The target is a flagellar biosynthesis/type III secretory pathway chaperone from Eubacteriales, possibly a single domain of it.

Target sequence: MNPELKLVIFEEKKLLQDLLELLEKQYEAVVNKELMTLEKLTETIENAGKNLAAIEIKRRSLVKEEKFSEIIASSEDDHVKEVYEEIKSLLHNLELQKNTNDTIIKQNLFFTNKMINVIKPSKSAGTYNSYGKTR

Starting nanobody, numbered sequentially along the chain: QGQLVESGGGLVQPGGSLRLSCADAGSSFSYFAMGWYRQAPGKERELVARISSDGSTKYADFVKGRFTISRDNAKSTLYLQMNSLKPEDTAMYYCAKSLTLDDSTIILYWGQGTRVTVSA

This is the structural model for those sequences.
Amino acid sequence: MNPELKLVIFEEKKLLQDLLELLEKQYEAVVNKELMTLEKLTETIENAGKNLAAIEIKRRSLVKEEKFSEIIASSEDDHVKEVYEEIKSLLHNLELQKNTNDTIIKQNLFFTNKMINVIKPSKSAGTYNSYGKTR
Amino acid sequence: QGQLVESGGGLVQPGGSLRLSCADAGSSFSYFAMGWYRQAPGKERELVARISSDGSTKYADFVKGRFTISRDNAKSTLYLQMNSLKPEDTAMYYCAKSLTLDDSTIILYWGQGTRVTVSA
């Protein structure tokens, strides 16, 4: 196996784990209505996404037209195979956590906007509820 | 920031055409895989088409050559050309920005959707 591809796989695992931890913190911040924490997390999560996209592009350039799963299956390095299985598990957990976060954020924004619109509709600027009004 | 904004939906006759657009006001558009998903009332959201950062495409079986996904990285815009529209294509259409590994996809951001209605 290409040594550069091994490094990319290990880096991708680390970045996926970092993103999962950020999404878990986002969930807690939404539940606890910690608006300053949510603002900081939004920027940090976006940067984590950019880093993952960059590593994905690098992985594709090394794999080219082959299937990544087949390259891993043919590898003699058991540690690489183990890390690949961990990456698949992380992707599953990330999908679950992201879907959960999106649902709870939508629910919170709908409730908050409803309350603000009843009391002071013109003063909703600068809050997390700027995603506002769509269902 | 979730910065995906869809447009181009509307009411069209069966057999007609629409072109959906999705503008990405965020950063690093060219790095991400992008996709179109749809959701009819009472149904789950389903993949319509996906385009990887390298331009590789995947279409759902029900598309059957009627739709074409494309991207313009210079304009940070995703497109879906929809031809030969049928009443069963009536749905909300969502743009998505995603990460992929082999066959796995994680949706990082959803757009708010644009409505497509196909009726006589």
């Amino acid at each position: 196996m290409n040594p550069e591809l091994k490094l990319v796989i290990f880096e991708e695992k680390k970045l996926l784990q970092d993103l999962l931890e950020l999404l878990e913190k986002q969930y807690e911040a939404v539940v606890n209505k910690e608006l300053m924490t949510l603002e900081k997390l939004t920027e940090t999560i976006e940067n984590a996404g950019k880093n993952l996209a960059a590593i994905e592009i690098k992985r594709r350039s090394l794999v080219k037209e082959e299937k990544f799963s087949e390259i891993i299956a043919s590898s003699e390095d058991d540690h690489v195979k183990e890390v690949y299985e961990e990456i698949k598990s992380l992707l599953h957990n990330l999908e679950l956590q992201k879907n959960t976060n999106d649902t709870i954020i939508k629910q919170n924004l709908f409730f908050t906007n409803k309350m603000i619109n009843v009391i002071k509709p013109s003063k909703s600027a600068g809050t997390y509820n700027s995603y506002g009004k769509t269902r | 920031q979730g910065q995906l904004v869809e447009s181009g939906g509307g009411l069209v006759q069966p057999g007609g055409s629409l072109r959906l657009s999705c503008a990405d006001a965020g950063s690093s558009f060219s790095y991400f895989a992008m996709g179109w998903y749809r959701q009819a009332p009472g149904k789950e959201r389903e993949l319509v088409a996906r385009i990887s950062s390298d331009g590789s495409t995947k279409y759902a079986d029900f598309v059957k050559g009627r739709f074409t996904i494309s991207r313009d990285n210079a304009k940070s815009t995703l497109y879906l050309q929809m031809n030969s529209l049928k009443p069963e294509d009536t749905a909300m259409y969502y743009c998505a920005k995603s990460l992929t590994l082999d066959d796995s996809t994680i949706i990082l951001y959803w757009g708010q959707g644009t409505r497509v209605t196909v009726s006589a």

All structures and binding effects described here are predicted by computation, and none has been measured.

## Step 1: L101→I

The CDR3 replacement L101→I is computed to be strongly favorable and becomes the current lead. Leucine lies against target R59, F68, I87 and L91, whereas isoleucine meets E56 and L91 in a shifted pose. Binder K97 gains a salt bridge to target E46, and binder F32 trades target A53 for E46. The branched side chain may help by reseating the whole nanobody.

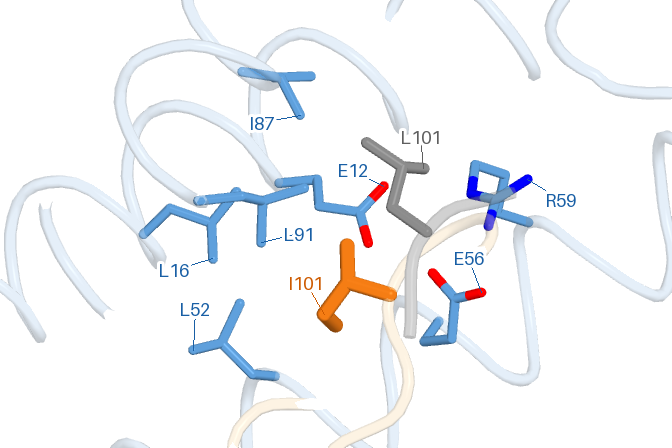
L101→I, with the old side chain in gray, the new one in orange, and target residues including E56, R59, I87 and L91 in blue. In every panel, a dashed line is a polar contact in that particular model; only those that persist from model to model count as bonds in the text.

## Step 2: S27→Y/F32→W/Y109→N

Together, S27→Y/F32→W in CDR1 and Y109→N in CDR3 are predicted to be very harmful. Binder F32 covers target E46, G49 and K50, but the larger tryptophan keeps only G49, and binder Y27 finds no lasting partner. The pose moves, gaining polar contacts with target R60 but breaking the salt bridge to E46. The blame cannot be assigned to any one replacement.

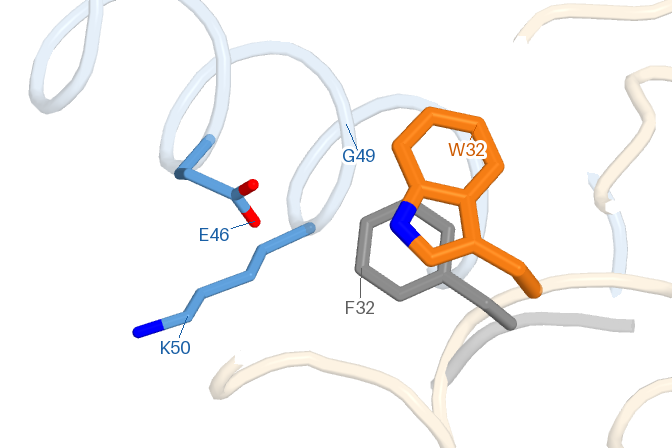
F32→W beside target E46, G49 and K50.

## Step 3: S27→E/F32→N/D102→K

S27→E/F32→N/D102→K is computed to be highly unfavorable, and the nanobody can no longer be placed reliably. Each replacement is suspect. Glutamate brings a like charge near target E46, asparagine removes a ring from the helix surface, and lysine reverses the charge of a CDR3 residue that hydrogen-bonds to target Y84 and, through its backbone, to E56 and R60.

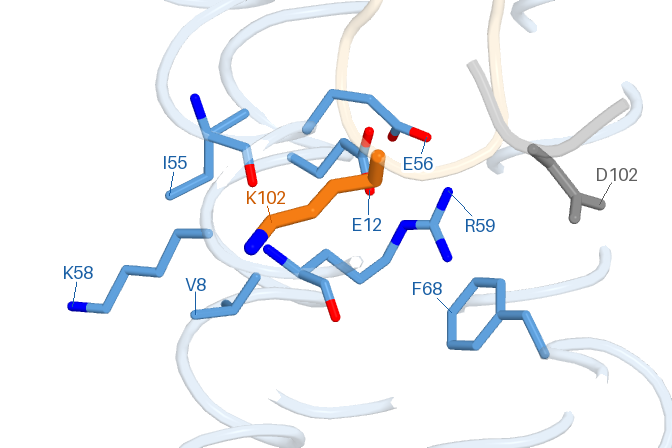
D102→K, overlaid on the earlier design's pose, with target E12, E56, R59 and F68.

## Step 4: F32→Y/I107→V/Y109→T

The combination F32→Y/I107→V/Y109→T is predicted to be helpful and is carried forward. In a shifted pose, binder Y32 rests on target G49 and A53 and hydrogen-bonds to the backbone of K50. Binder Y31 and S53 pick up target I57, although the salt bridge to target E46 goes. In CDR3, V107 only grazes target K98, as isoleucine does, and T109 has no steady contact. Y32 is the likeliest contributor, but it is not tested alone.

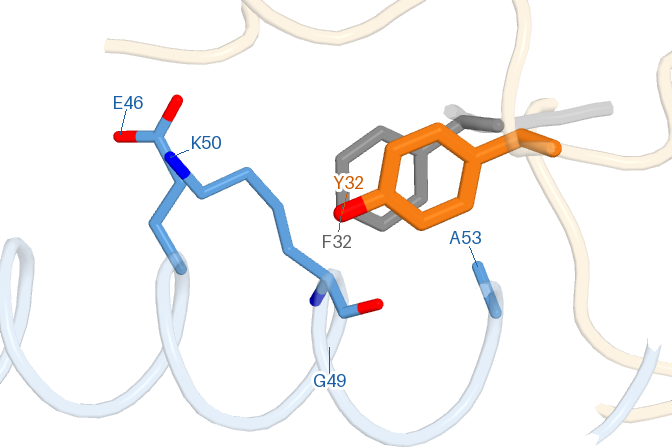
F32→Y with target E46, G49, K50 and A53.

## Step 5: T109→Y

Restoring the CDR3 tyrosine, T109→Y, is computed to be favorable, so the current lead now carries Y32, I101, V107 and Y109. Unlike threonine, tyrosine reaches target I45 and E46, if only lightly, and binder S27 gains a hydrogen bond to target K50. The ring may steady this edge of the interface.

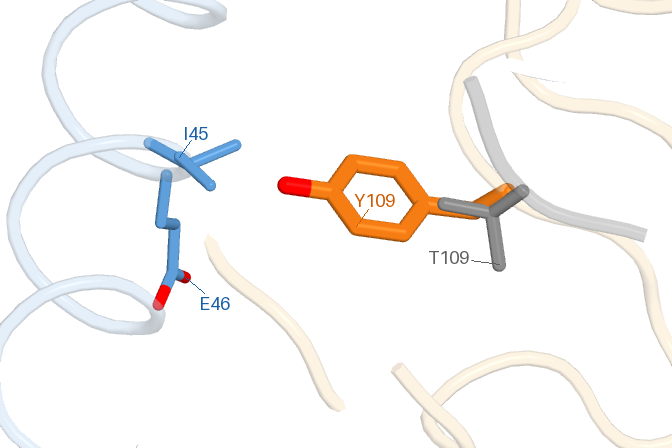
T109→Y near target I45 and E46.

## Step 6: D103→M

D103→M, in CDR3, is predicted to be harmful and is dropped. The aspartate just brushes target K67, and methionine makes no persistent contact. Nearby, binder T100 loses side-chain hydrogen bonds to target E56 and R60, and binder I101 leaves target R59. The aspartate perhaps supports the loop's shape or complements the lysine's charge.

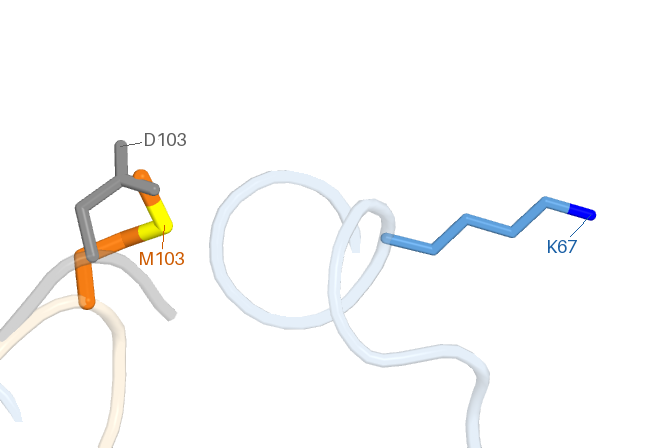
D103→M and target K67.

## Step 7: S52→E

In CDR2, S52→E is predicted to be harmless but no improvement, and the current lead keeps serine. Glutamate turns a glancing contact with target R60 into a salt bridge. The neighbors rearrange, however: binder T100 gains a backbone bond to target R60 but loses its bonds to E56, and binder S53 comes off target I57. The gains and losses appear to cancel.

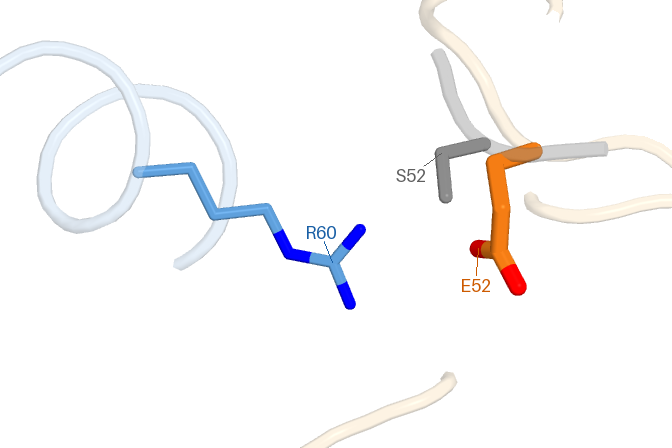
S52→E and target R60.

## Step 8: Y31→F

Removing a CDR1 hydroxyl with Y31→F is computed to be unfavorable. Phenylalanine covers target A53, A54 and I57 just as tyrosine does, and the loss appears elsewhere, in a hydrogen bond from binder D102 to target S69. The local contacts do not explain the result.

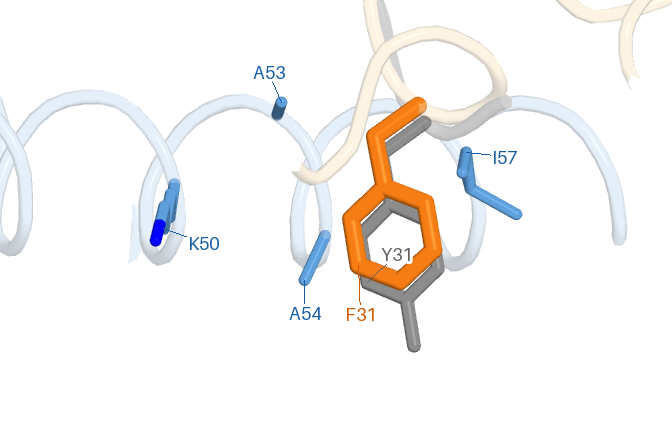
Y31→F with target K50, A53, A54 and I57.

## Step 9: D54→E/I101→P/I106→S

D54→E/I101→P/I106→S is predicted to be severely harmful, leaving no trustworthy model of the complex. In the current lead, I101 sits against target E12, R59, F68 and L91, and binder I106 against target L91 and L94, while D54 in CDR2 scarcely reaches target R60. Proline could distort CDR3 and serine would give up hydrophobic packing, though their effects are not separated here.

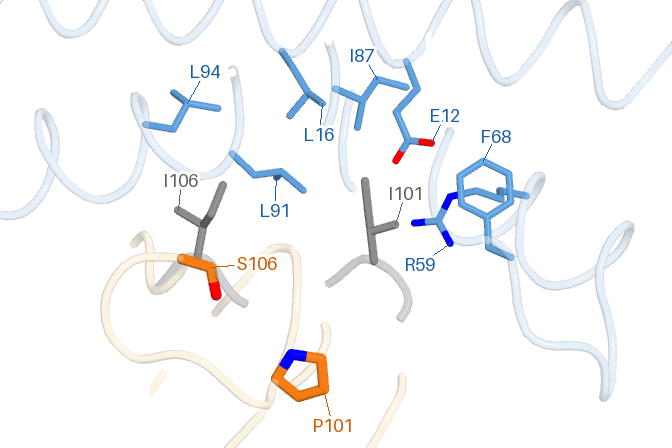
I101→P/I106→S, overlaid on the earlier design's pose, with target residues including F68, I87, L91 and L94.

## Step 10: Y32→Q

On its own, Y32→Q is computed to be strongly unfavorable. The CDR1 tyrosine lies over target G49 and A53 and hydrogen-bonds to the backbone of G49 and K50, whereas glutamine only skims the surface. Binder S27, Y31 and L99 lose contacts with the same helix. Glycine and alanine leave a flat patch there, which probably suits a ring better than a flexible amide.

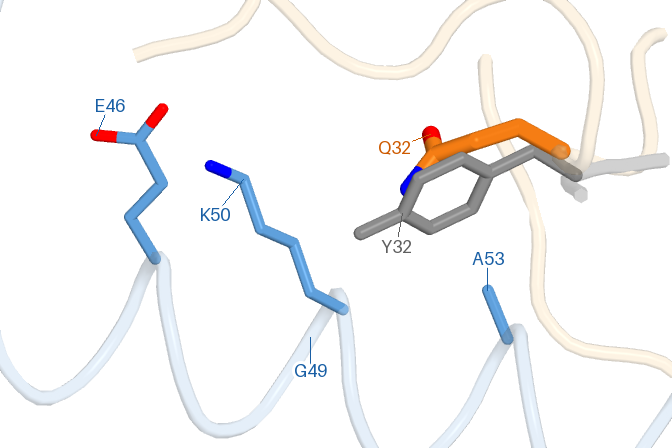
Y32→Q beside target E46, G49, K50 and A53.

## Step 11: Y109→N

Y109→N is predicted to be harmful, so tyrosine stays. The light contact with target I45 and E46 disappears, along with the hydrogen bond from binder S27 to target K50. This mirrors step 5 and suggests that asparagine, like threonine, is too short to support this edge.

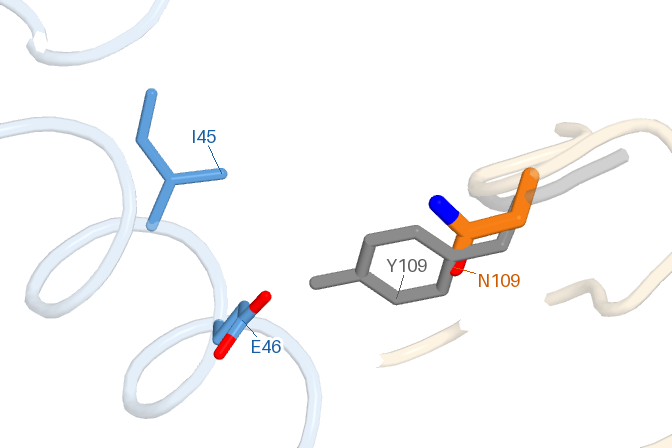
Y109→N near target I45 and E46.

## Step 12: I101→G

Deleting a CDR3 side chain with I101→G is computed to be highly unfavorable, and no dependable binding mode emerges. Glycine offers nothing to fill the space among target E12, R59, F68 and L91, and it may loosen the loop as well. Taken with step 1, this points to binder position 101 as an anchor that is sensitive to both bulk and shape.

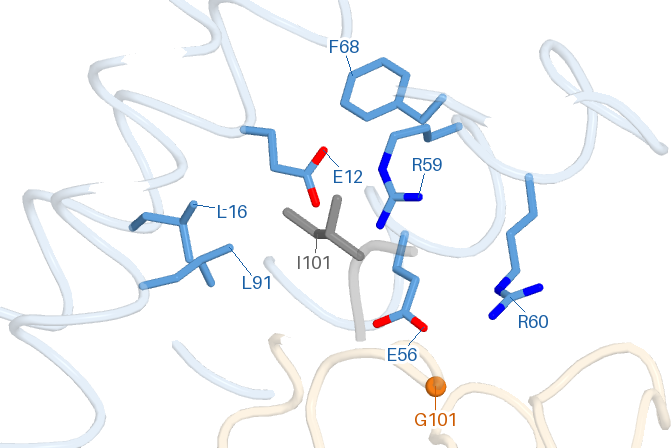
I101→G, overlaid on the earlier design's pose, among target E12, R59, F68 and L91.

## Step 13: Y31→N/Y32→G/I101→G

Y31→N/Y32→G/I101→G is predicted to be very harmful, again with no convincing placement. It removes the CDR1 rings that cover target G49, A53, A54 and I57, together with the CDR3 isoleucine. Since I101→G alone is enough to do this, the step says little about the other replacements.

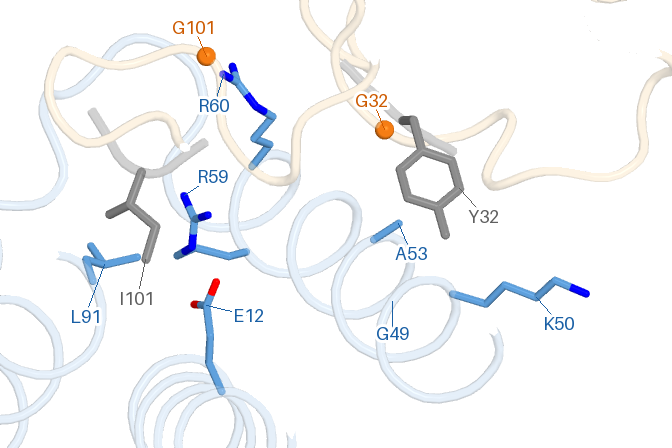
Y32→G/I101→G, overlaid on the earlier design's pose, with target residues including G49, A53, R59 and L91.

## Step 14: Y31→F/S52→N/L108→V

Spanning all three CDRs, Y31→F/S52→N/L108→V is computed to be strongly unfavorable. Binder F31 retains only target A53, binder N52 leans on target R60, and binder V108 preserves the backbone hydrogen bond to target K98. CDR1 loosens, with S27 and Y32 losing their bonds to target K50. Y31→F is less damaging alone, so the other replacements probably add to the cost.

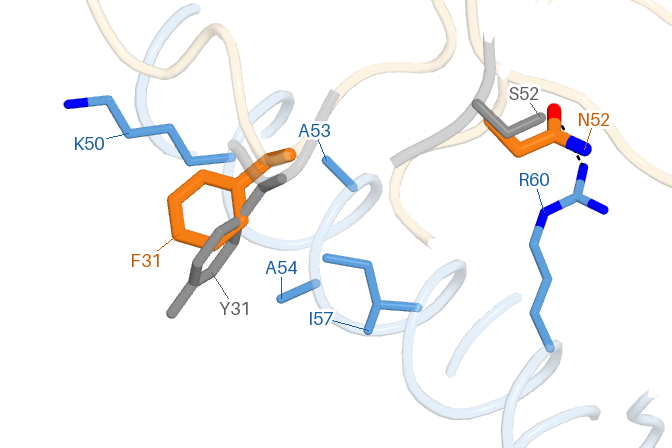
Y31→F/S52→N with target K50, A53, A54, I57 and R60.

## Step 15: Y31→N

By itself, Y31→N is predicted to be essentially neutral and is not adopted. Asparagine keeps target I57 but gives up A53 and A54, while binder S53 and T100 lose contacts with target I57 and R60, respectively. Because asparagine is tolerated and phenylalanine is not, a polar group may matter more here than a ring, although no hydrogen bond from this side chain accounts for it.

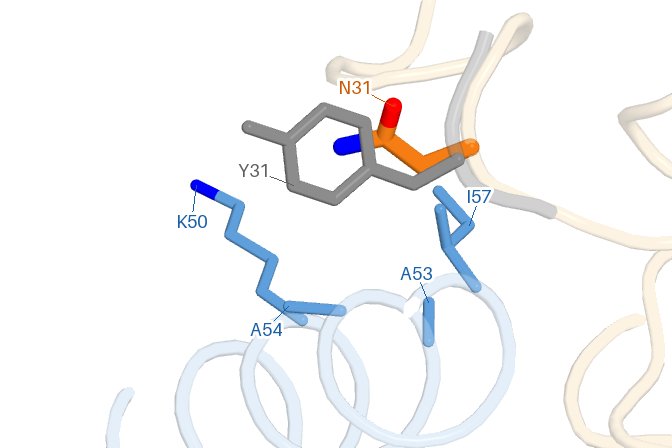
Y31→N beside target K50, A53, A54 and I57.

## Step 16: Y32→K

The replacement Y32→K is computed to be highly unfavorable, and the pose becomes too uncertain to interpret. Lysine lacks the flat face that tyrosine presents to target G49 and A53, and it would put a positive charge near target K50. As with glutamine, a flexible polar chain seems a poor substitute.

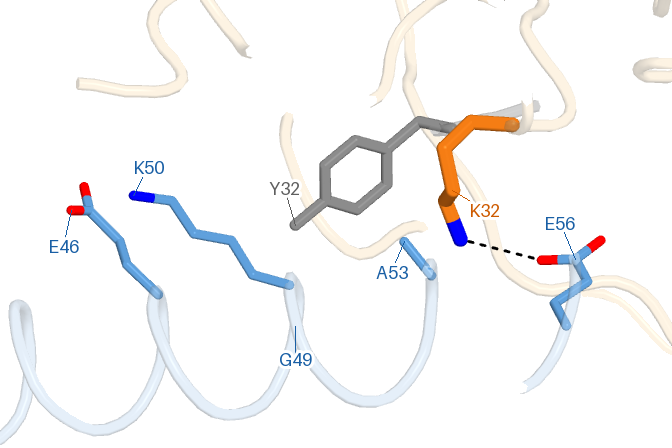
Y32→K with target E46, G49, K50, A53 and E56.

## What the target wants from a binder

The best design overall is the lead from step 5. It differs from the start by F32→Y/L101→I/I107→V, a combination computed to be strongly favorable.

Final sequence: QGQLVESGGGLVQPGGSLRLSCADAGSSFSYYAMGWYRQAPGKERELVARISSDGSTKYADFVKGRFTISRDNAKSTLYLQMNSLKPEDTAMYYCAKSLTIDDSTIVLYWGQGTRVTVSA

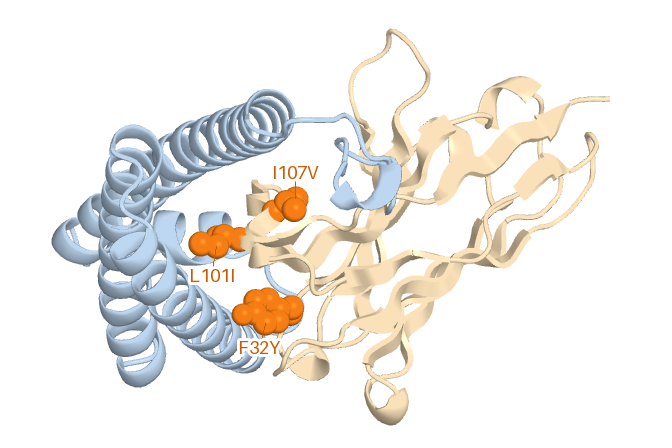
The final complex, with the target in pale blue, the binder in pale orange and the side chains that differ from the start as orange spheres.

The predictions favor a hydrophobic CDR3 anchor against target F68 and L91, with isoleucine at binder position 101 doing far better than leucine or glycine. Binder L99 and I106 extend the packing to target L52, A53 and L94. Around them, binder T100 hydrogen-bonds to target E56, R59 and R60, binder D102 to target S69, and the backbone of binder L108 to target K98, though none of these supporting positions is varied alone.

In CDR1, the predictions favor tyrosine at 32, with its ring over target G49 and A53 and its hydroxyl available to the helix backbone. Binder position 31 accepts tyrosine or asparagine better than phenylalanine. At the margins, binder D103 and Y109 are worth keeping despite their faint contacts, while an added salt bridge to target R60 brings no predicted gain.

The replacements to avoid are glycine at 101, glutamine or lysine at 32, phenylalanine at 31, methionine at 103 and short polar residues at 109. Tryptophan at 32, proline at 101, lysine at 102 and serine at 106 are also suspect, but they appear only in combination with other changes.